The binder covers a mixed surface on its target, a DUF6879 domain-containing protein from Pseudonocardiaceae. An N-terminal strand and the helix after it present hydrophobic side chains bordered by acidic ones, with more charged residues on neighboring strands and loops.

Target sequence: MTRLHFAIEDFAALFDTVRRSSWRWECQGFYAIDAGELDSWLAGEAVPSTAEDEAWEEYVRGLRAAGIPFERLRVLADPPTDYERWMLAVTDRSLDIGEDVRWVDRSVVARLGDAPAYDYYIFDDDRVLLLEFDDVKNLTGLVLDDGPDVVARHQRWRDIVWPHAVPHVEMVNARK

Starting nanobody (VHH): EVQLVESGGGLVQAGGSLRLSCVASGITGELKIMAWYRQPPGNERDWVATITTVSTNYADSVKGRFTVSRDNAKNTLYLQMNSLEPEDTATYYCWDLEYRIWGQGTLVTVSS

Predicted structure:
């Protein structure tokens, strides 16, 4: 099996290797990189797009044009935290560019059991990108692993949890 | 057909240096993420070094002694190996993430 360690600046290069699909498990409940944008949103301030935002959107639109699924599962509390309310508000843009973002209640995750406590991607159904975070939720490392047993374990969690996921539009409409 | 071909292995005394090459052929575009692995006699393949478009990373056992680099115009990956030790004796393989292919390997023998 092949296990490779990457610096966080390698993230974009890793996405450039995706050819068939991407599925993401998001479970940290808060990510430090979002703190500034969250604070601005809570204050009612506009948040301008960055060059990184534009590059990300171009990448995702390219995957959609190529028919490559780009899927993301997020966990939501009831009632949602301030961070989760912000995430709900900004996810419409993610859908506009071609992401399939879905939500699962934290209580459902707890009942299913054995949820990974770390975030990851499954790329192309043949490798897993593990995201390493510190105690204050800064991304500190990336690990790519293509071991058949590692891939199968991470696919198993996806297969357990994804059927319980509610597409974003349906989640928002149910809260109106 | 995409192929990776390693070269530059051989016999060297402890403390010596070698430079390995891995030439990629049959590719379209640039290979963005490549790695070196090694397989000591009778053992599993071990990761040695990775190069991306922005960074390099090394196994602890080779940090400070080995340097990975590449020449995109030649589609060639390099491994400069300095201060070689008998424990560095192995068949060295290059690997590409995009095509998920291995080279055939090049043998490095470090004599005491």
């Amino acid at each position: 099996m092949t296990r490779l360690h990457f610096a966080i600046e390698d993230f974009a290069a890793l996405f450039d290797t995706v050819r068939r699909s991407s599925w993401r498990w998001e479970c940290q409940g808060f990510y430090a990189i979002d703190a500034g944008e969250l604070d601005s949103w809570l204050a009612g301030e506009a948040v301008p797009s960055t060059a990184e935002d534009e590059a990300w959107e171009e990448y995702v639109r390219g995957l959609r044009a190529a028919g490559i699924p780009f899927e993301r599962l997020r966990v939501l509390a009831d009632p949602p935290t301030d961070y989760e309310r912000w995430m709900l508000a900004v996810t419409d843009r993610s859908l506009d560019i071609g992401e399939d973002v879905r939500w699962v209640d934290r209580s459902v995750v707890a009942r299913l059991g054995d949820a990974p406590a770390y975030d990851y991607y499954i790329f192309d159904d043949d490798r897993v990108l593990l995201l390493e975070f510190d105690d204050v939720k800064n991304l500190t490392g990336l690990v790519l692993d293509d071991g058949p047993d590692v891939v199968a374990r991470h696919q198993r969690w996806r297969d357990i949890v994804w059927p319980h996921a509610v597409p974003h539009v349906e989640m928002v409409n149910a809260r109106k | 057909e995409v192929q990776l071909v390693e070269s530059g292995g051989g016999l060297v005394q402890a403390g010596g240096s070698l430079r390995l090459s891995c030439v990629a052929s049959g590719i379209t575009g640039e290979l963005k993420i490549m790695a070196w692995y090694r397989q000591p006699p009778g053992n599993e393949r071990d990761w040695v070094a990775t190069i991306t478009t922005v960074s390099t990373n090394y196994a602890d056992s080779v940090k400070g002694r080995f340097t990975v680099s590449r020449d995109n115009a030649k589609n060639t990956l390099y491994l400069q190996m300095n201060s070689l030790e008998p424990e560095d004796t192995a068949t060295y393989y290059c690997w590409d993430l995009e095509y998920r292919i291995w080279g055939q390997g090049t043998l490095v023998t470090v004599s005491s």

Numbering runs sequentially along each chain and follows no antibody scheme. Every structure and binding outcome here is predicted, and none is measured.

At the start, binder CDR1 meets the target helix, CDR2 sits over target F6 and D10, and CDR3 reaches target R19, D126 and L144. Framework residues cover target T2 and L4.

The first mutant combines T28I in CDR1 with T52S in CDR2. T28 has no lasting contact with the target, while T52 rests against target F6 and D10 and hydrogen-bonds to D10. The pair is favored by the calculation and becomes the best design so far. S52 keeps the hydrogen bond but gives up the packing, and I28 makes no steady contact either. The contacts do not explain the gain, and neither mutation can be credited alone.

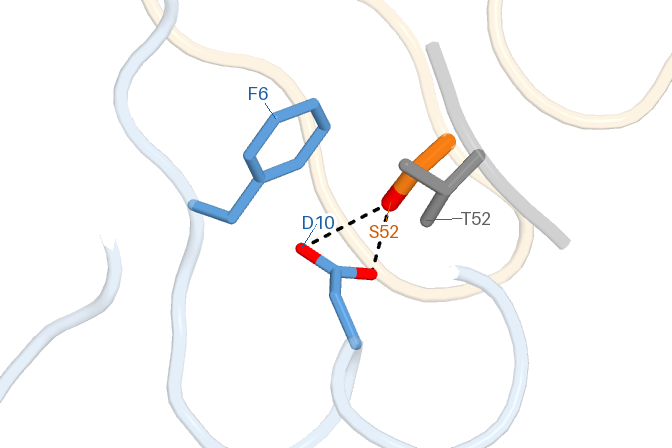
T52S, with the old side chain in gray, the new one in orange, and target F6 and D10 in blue. Only one of the repeated predictions is pictured each time, with dashes for its possible hydrogen bonds; the description keeps to bonds found in a majority of the models.

R100F replaces a CDR3 arginine that forms a salt bridge with target D126 and lies near the like charge of target R127. The predicted effect is strongly negative. The mutant cannot be placed reliably on the target, which suggests that the attraction to the aspartate outweighs any repulsion from the nearby arginine.

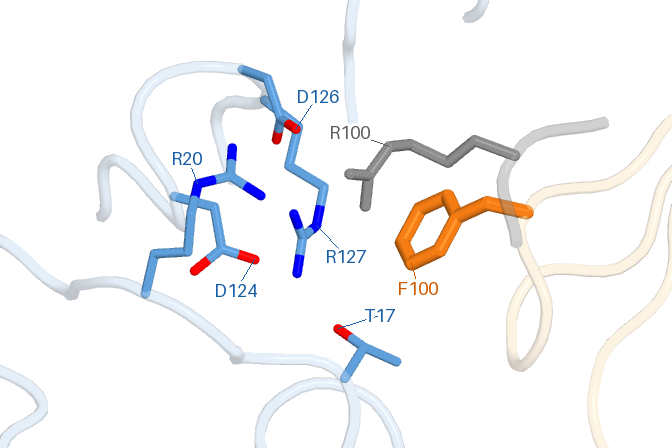
R100F with target T17, R20, D124, D126 and R127.

In CDR2, N57L removes an amide that hydrogen-bonds to the backbone of target H5. This is expected to hurt, so N57 stays. The leucine lies against target H5 and F6, and binder Y37 and T50 gain hydrogen bonds to the target backbone. However, binder W47 shifts from target L4 to H5, and binder I33 loses target L14. The rearranged interface apparently does not repay what is lost.

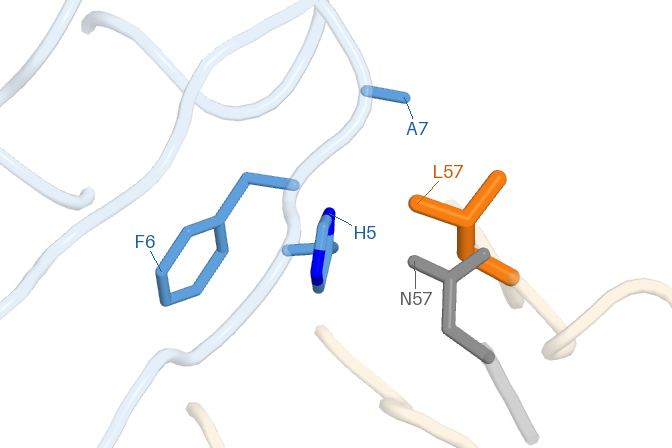
N57L beside target H5, F6 and A7.

T53S takes a methyl group from a CDR2 residue that only grazes target D10 and A13. The calculation disfavors it. Serine retains a faint contact with target A13, binder Y37 and W47 gain contacts on the target strand, and binder N57 loses its backbone hydrogen bond. The branched threonine may help shape the loop despite touching so little.

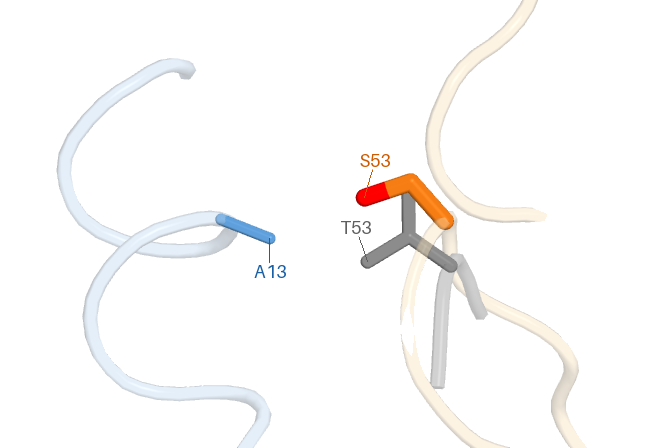
T53S and target A13.

E98Q neutralizes a CDR3 glutamate that, in the best design so far, just brushes target T17 and R19. The predicted effect is neutral, and E98 is retained. Glutamine makes only light contact with target R19, so the charge seems to contribute little in this pose.

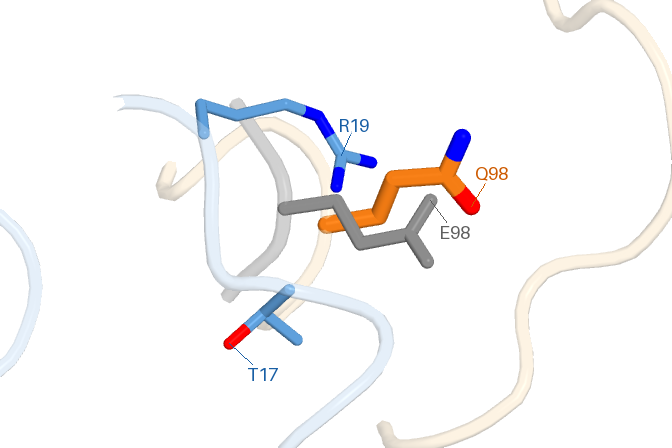
E98Q near target T17 and R19.

V54I enlarges a CDR2 side chain that sits against target E9 and D10. The mutation is expected to hurt. Isoleucine keeps the packing with E9 but not D10, and binder N57 loses its hydrogen bond to target H5. The added bulk may nudge the loop out of position.

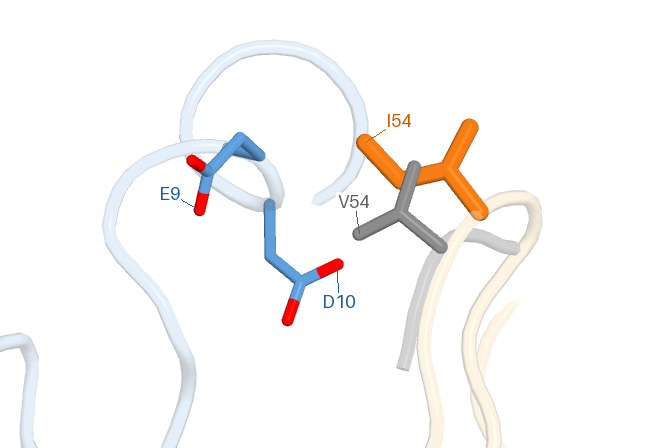
V54I with target E9 and D10.

The next mutant pairs S55T in CDR2 with R100Y in CDR3. S55 hydrogen-bonds to target D10, and R100 has its salt bridge to target D126. Together they are disfavored by the calculation. T55 only skims target A7, E9 and D10, while Y100 leans on target D146 and hydrogen-bonds to it. Both original polar interactions are gone, and either loss could be responsible.

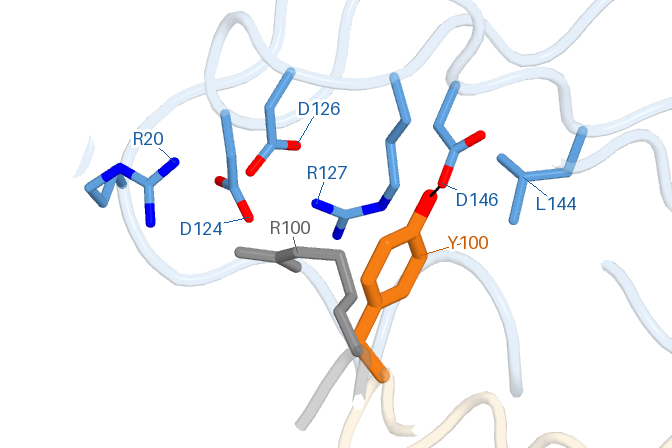
R100Y among target D124, D126, R127, L144 and D146.

K32S and S55R together move a positive charge from CDR1 to CDR2. Beforehand, K32 forms a salt bridge with target D16, and S55 bonds to target D10. The predicted effect is large and negative. No dependable binding pose emerges. Arginine might seem suited to an acidic helix, but it may be too long for this spot, or the missing lysine may be the cause.

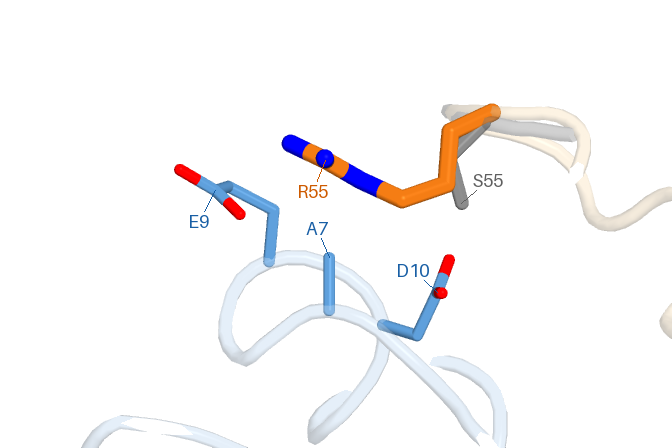
S55R, with the mutant laid onto the earlier design's pose, beside target A7, E9 and D10.

R100N puts a short, neutral amide in place of the arginine that pairs with target D126. It is expected to hurt. N100 scarcely reaches target D146, although binder E98 now settles against target T17. Polarity alone seems a poor substitute for arginine's length and charge.

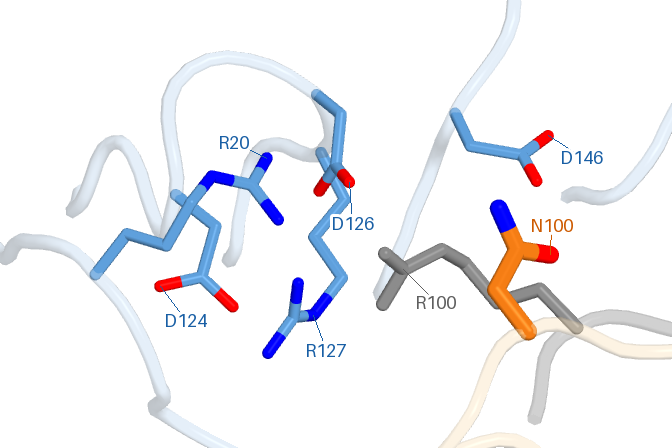
R100N with target R20, D124, D126, R127 and D146.

S55N exchanges the CDR2 hydroxyl that bonds to target D10 for an amide. The calculation is indifferent, and serine stays. N55 lightly touches target A7 and D10, while binder N57 gains packing with target F6 and hydrogen bonds to target D10 and the A7 backbone. The neighbor may be compensating for the lost bond.

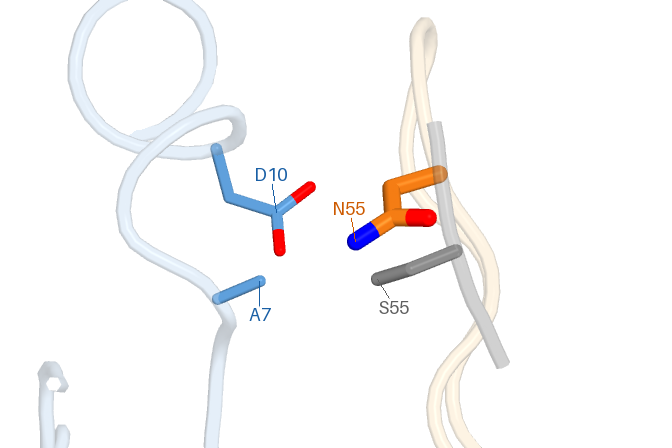
S55N beside target A7 and D10.

N57V and R100F bring hydrophobic side chains to the positions that bond to the target H5 backbone and pair with target D126, respectively. This mutant is strongly disfavored by the calculation. Its placement on the target is uncertain. R100F behaves the same way alone, so little can be inferred about the valine.

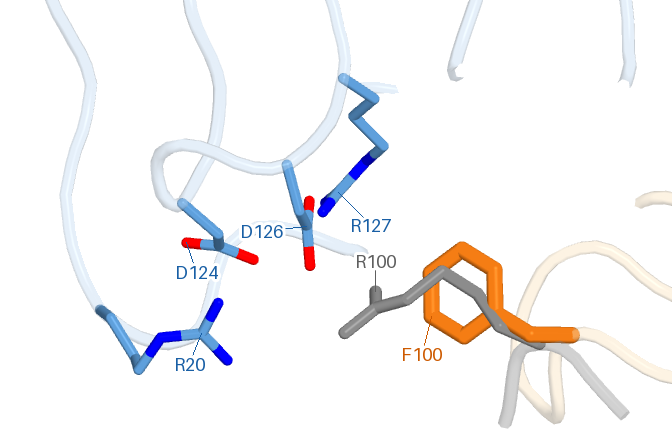
R100F near target R20, D124, D126 and R127.

L97V shortens a CDR3 side chain that presses against target T17 and L144. The predicted effect is strongly positive, and this mutant becomes the best design so far. V97 only brushes target L4, T17, R127 and L144, while binder I33 and E98 gain packing with target T17. Binder K32 trades its salt bridge with target D16 for packing, binder N57 loses its backbone hydrogen bond, and binder W95 loses target L4. A plausible reading is that leucine acts as a wedge, and the smaller valine lets its neighbors settle onto the helix.

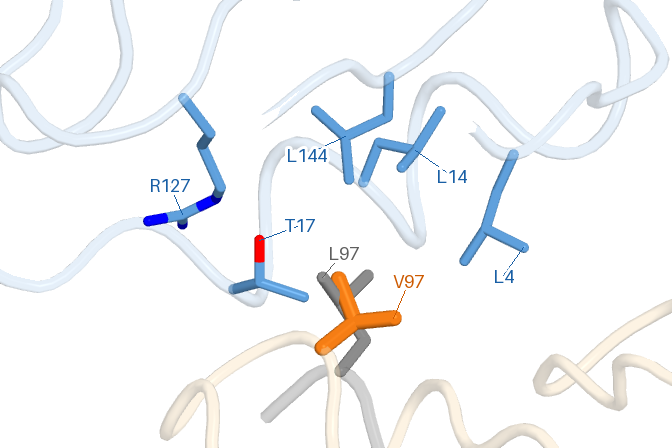
L97V among target L4, L14, T17, R127 and L144.

R100F is now made on this new background, where the arginine lies against target D126 and forms salt bridges with both target D126 and D146. It is expected to hurt greatly. The prediction again finds no trustworthy pose, consistent with an uncharged ring being a poor partner for these carboxylates.

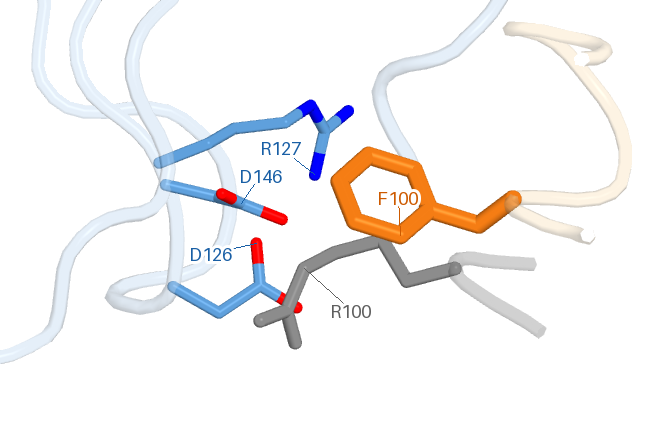
R100F with target D126, R127 and D146.

S52T restores the starting CDR2 residue at a position where serine hydrogen-bonds to target D10. The calculation favors the reversion, and it is carried forward. Threonine keeps the bond and regains packing with target F6 and D10, probably through its methyl group, while binder R100 adds packing with target D146. This hints that T28I supplies the gain in the first mutant, but the background has changed and T28I is never tested alone.

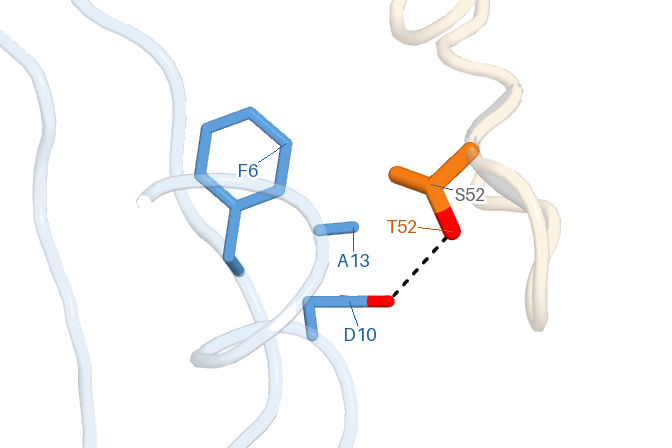
S52T beside target F6, D10 and A13.

I33V in CDR1 is combined with E98L in CDR3. I33 nestles against target F6, A13, L14 and T17, and E98 lies along target T17 and R19. The predicted effect is sharply negative. V33 no longer reaches target L14, whereas L98 keeps the same neighbors as glutamate. Binder K32 also loses a hydrogen bond to the target D16 backbone, and binder R100 loses its packing with target D146. An underfilled hydrophobic patch, a nonpolar residue beside target R19, or both could account for the result.

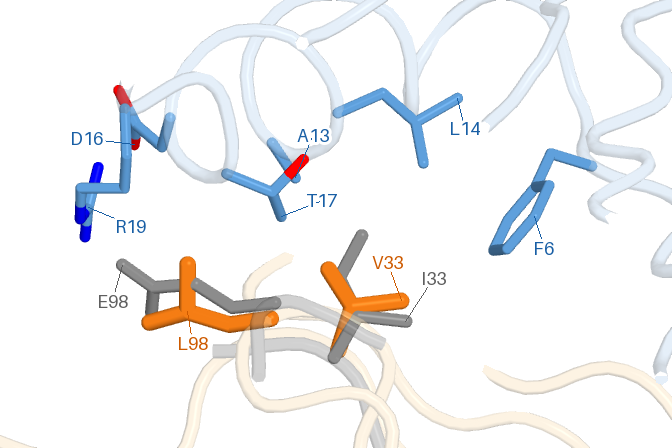
I33V and E98L with target F6, A13, L14, D16, T17 and R19.

I33F places an aromatic ring where isoleucine meets target F6, A13, L14 and T17. It is disfavored by the calculation. The ring touches the same residues, and CDR3 gains a salt bridge to target R19 and a hydrogen bond to the target D126 backbone. Yet binder K32 loses its hold on target D16, and binder T50 comes off target F6, suggesting that the ring fits only by displacing its neighbors.

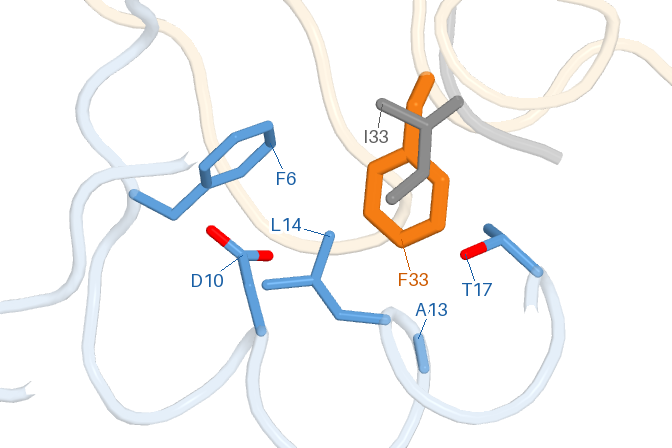
I33F among target F6, D10, A13, L14 and T17.

V97W introduces the largest side chain at a CDR3 position in light contact with target L4, T17, R127 and L144. This is expected to hurt severely. No reliable pose is found, so crowding is only an inference, but it fits the predicted order here: valine ahead of both leucine and tryptophan.

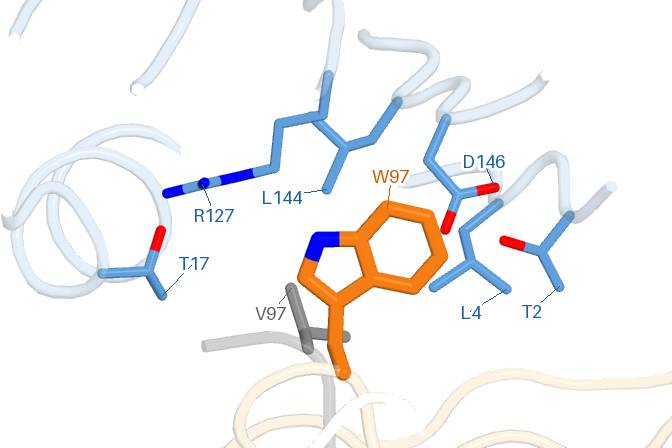
V97W with target T2, L4, T17, R127, L144 and D146.

K32V replaces the CDR1 lysine that lies on target D16 and hydrogen-bonds to its backbone. The predicted effect is negative, and lysine stays. Valine sits against target A13, D16 and T17, and binder E98 gains a salt bridge with target R19. These contacts probably do not make up for losing a charged hydrogen-bond donor beside an acidic helix.

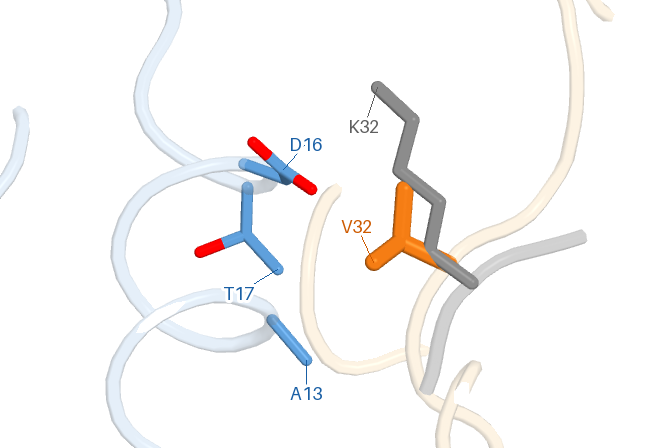
K32V beside target A13, D16 and T17.

The best design overall carries T28I and L97V, with position 52 back to threonine. It is strongly favored over the start by the calculation, and its interface is predicted with confidence.

Final sequence: EVQLVESGGGLVQAGGSLRLSCVASGIIGELKIMAWYRQPPGNERDWVATITTVSTNYADSVKGRFTVSRDNAKNTLYLQMNSLEPEDTATYYCWDVEYRIWGQGTLVTVSS

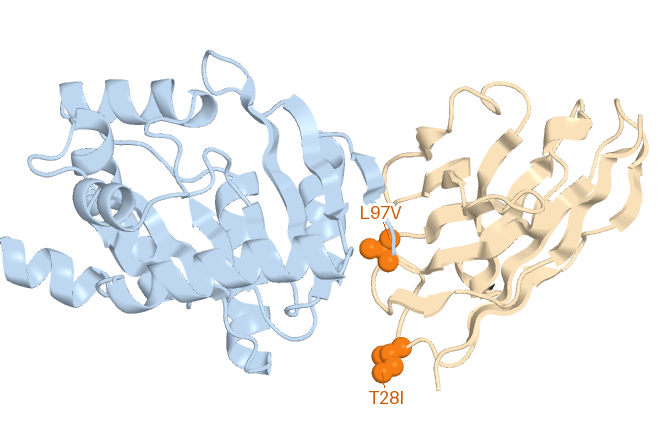
The whole final complex, with the target in pale blue, the binder in pale orange, and the side chains that differ from the start as orange spheres.

Against this target, the predictions favor a closely fitted hydrophobic center with polar anchors around it. Binder I33 fills the patch formed by target F6, A13, L14 and T17, where a medium aliphatic side chain is preferred to a ring. Binder Y37, W47, W95 and W102 supply aromatic cover for target T2 and L4. In CDR2, T52 both packs against target F6 and bonds to target D10, supported by T53, V54 and a small polar residue at 55, either serine or asparagine. Binder position 57 prefers asparagine to leucine.

The predictions also favor long, positive side chains at the acidic edges: binder K32 by target D16, and especially binder R100 by target D126 and D146. Binder position 97 does best with a compact valine, even though it makes little contact. Position 98 tolerates glutamine where tested, and I28 is retained with no evident interface role. The changes to avoid are removing the charge at binder 32 or 100, adding bulk at 33, 54 or 97, and trading a polar anchor for extra hydrophobic contact.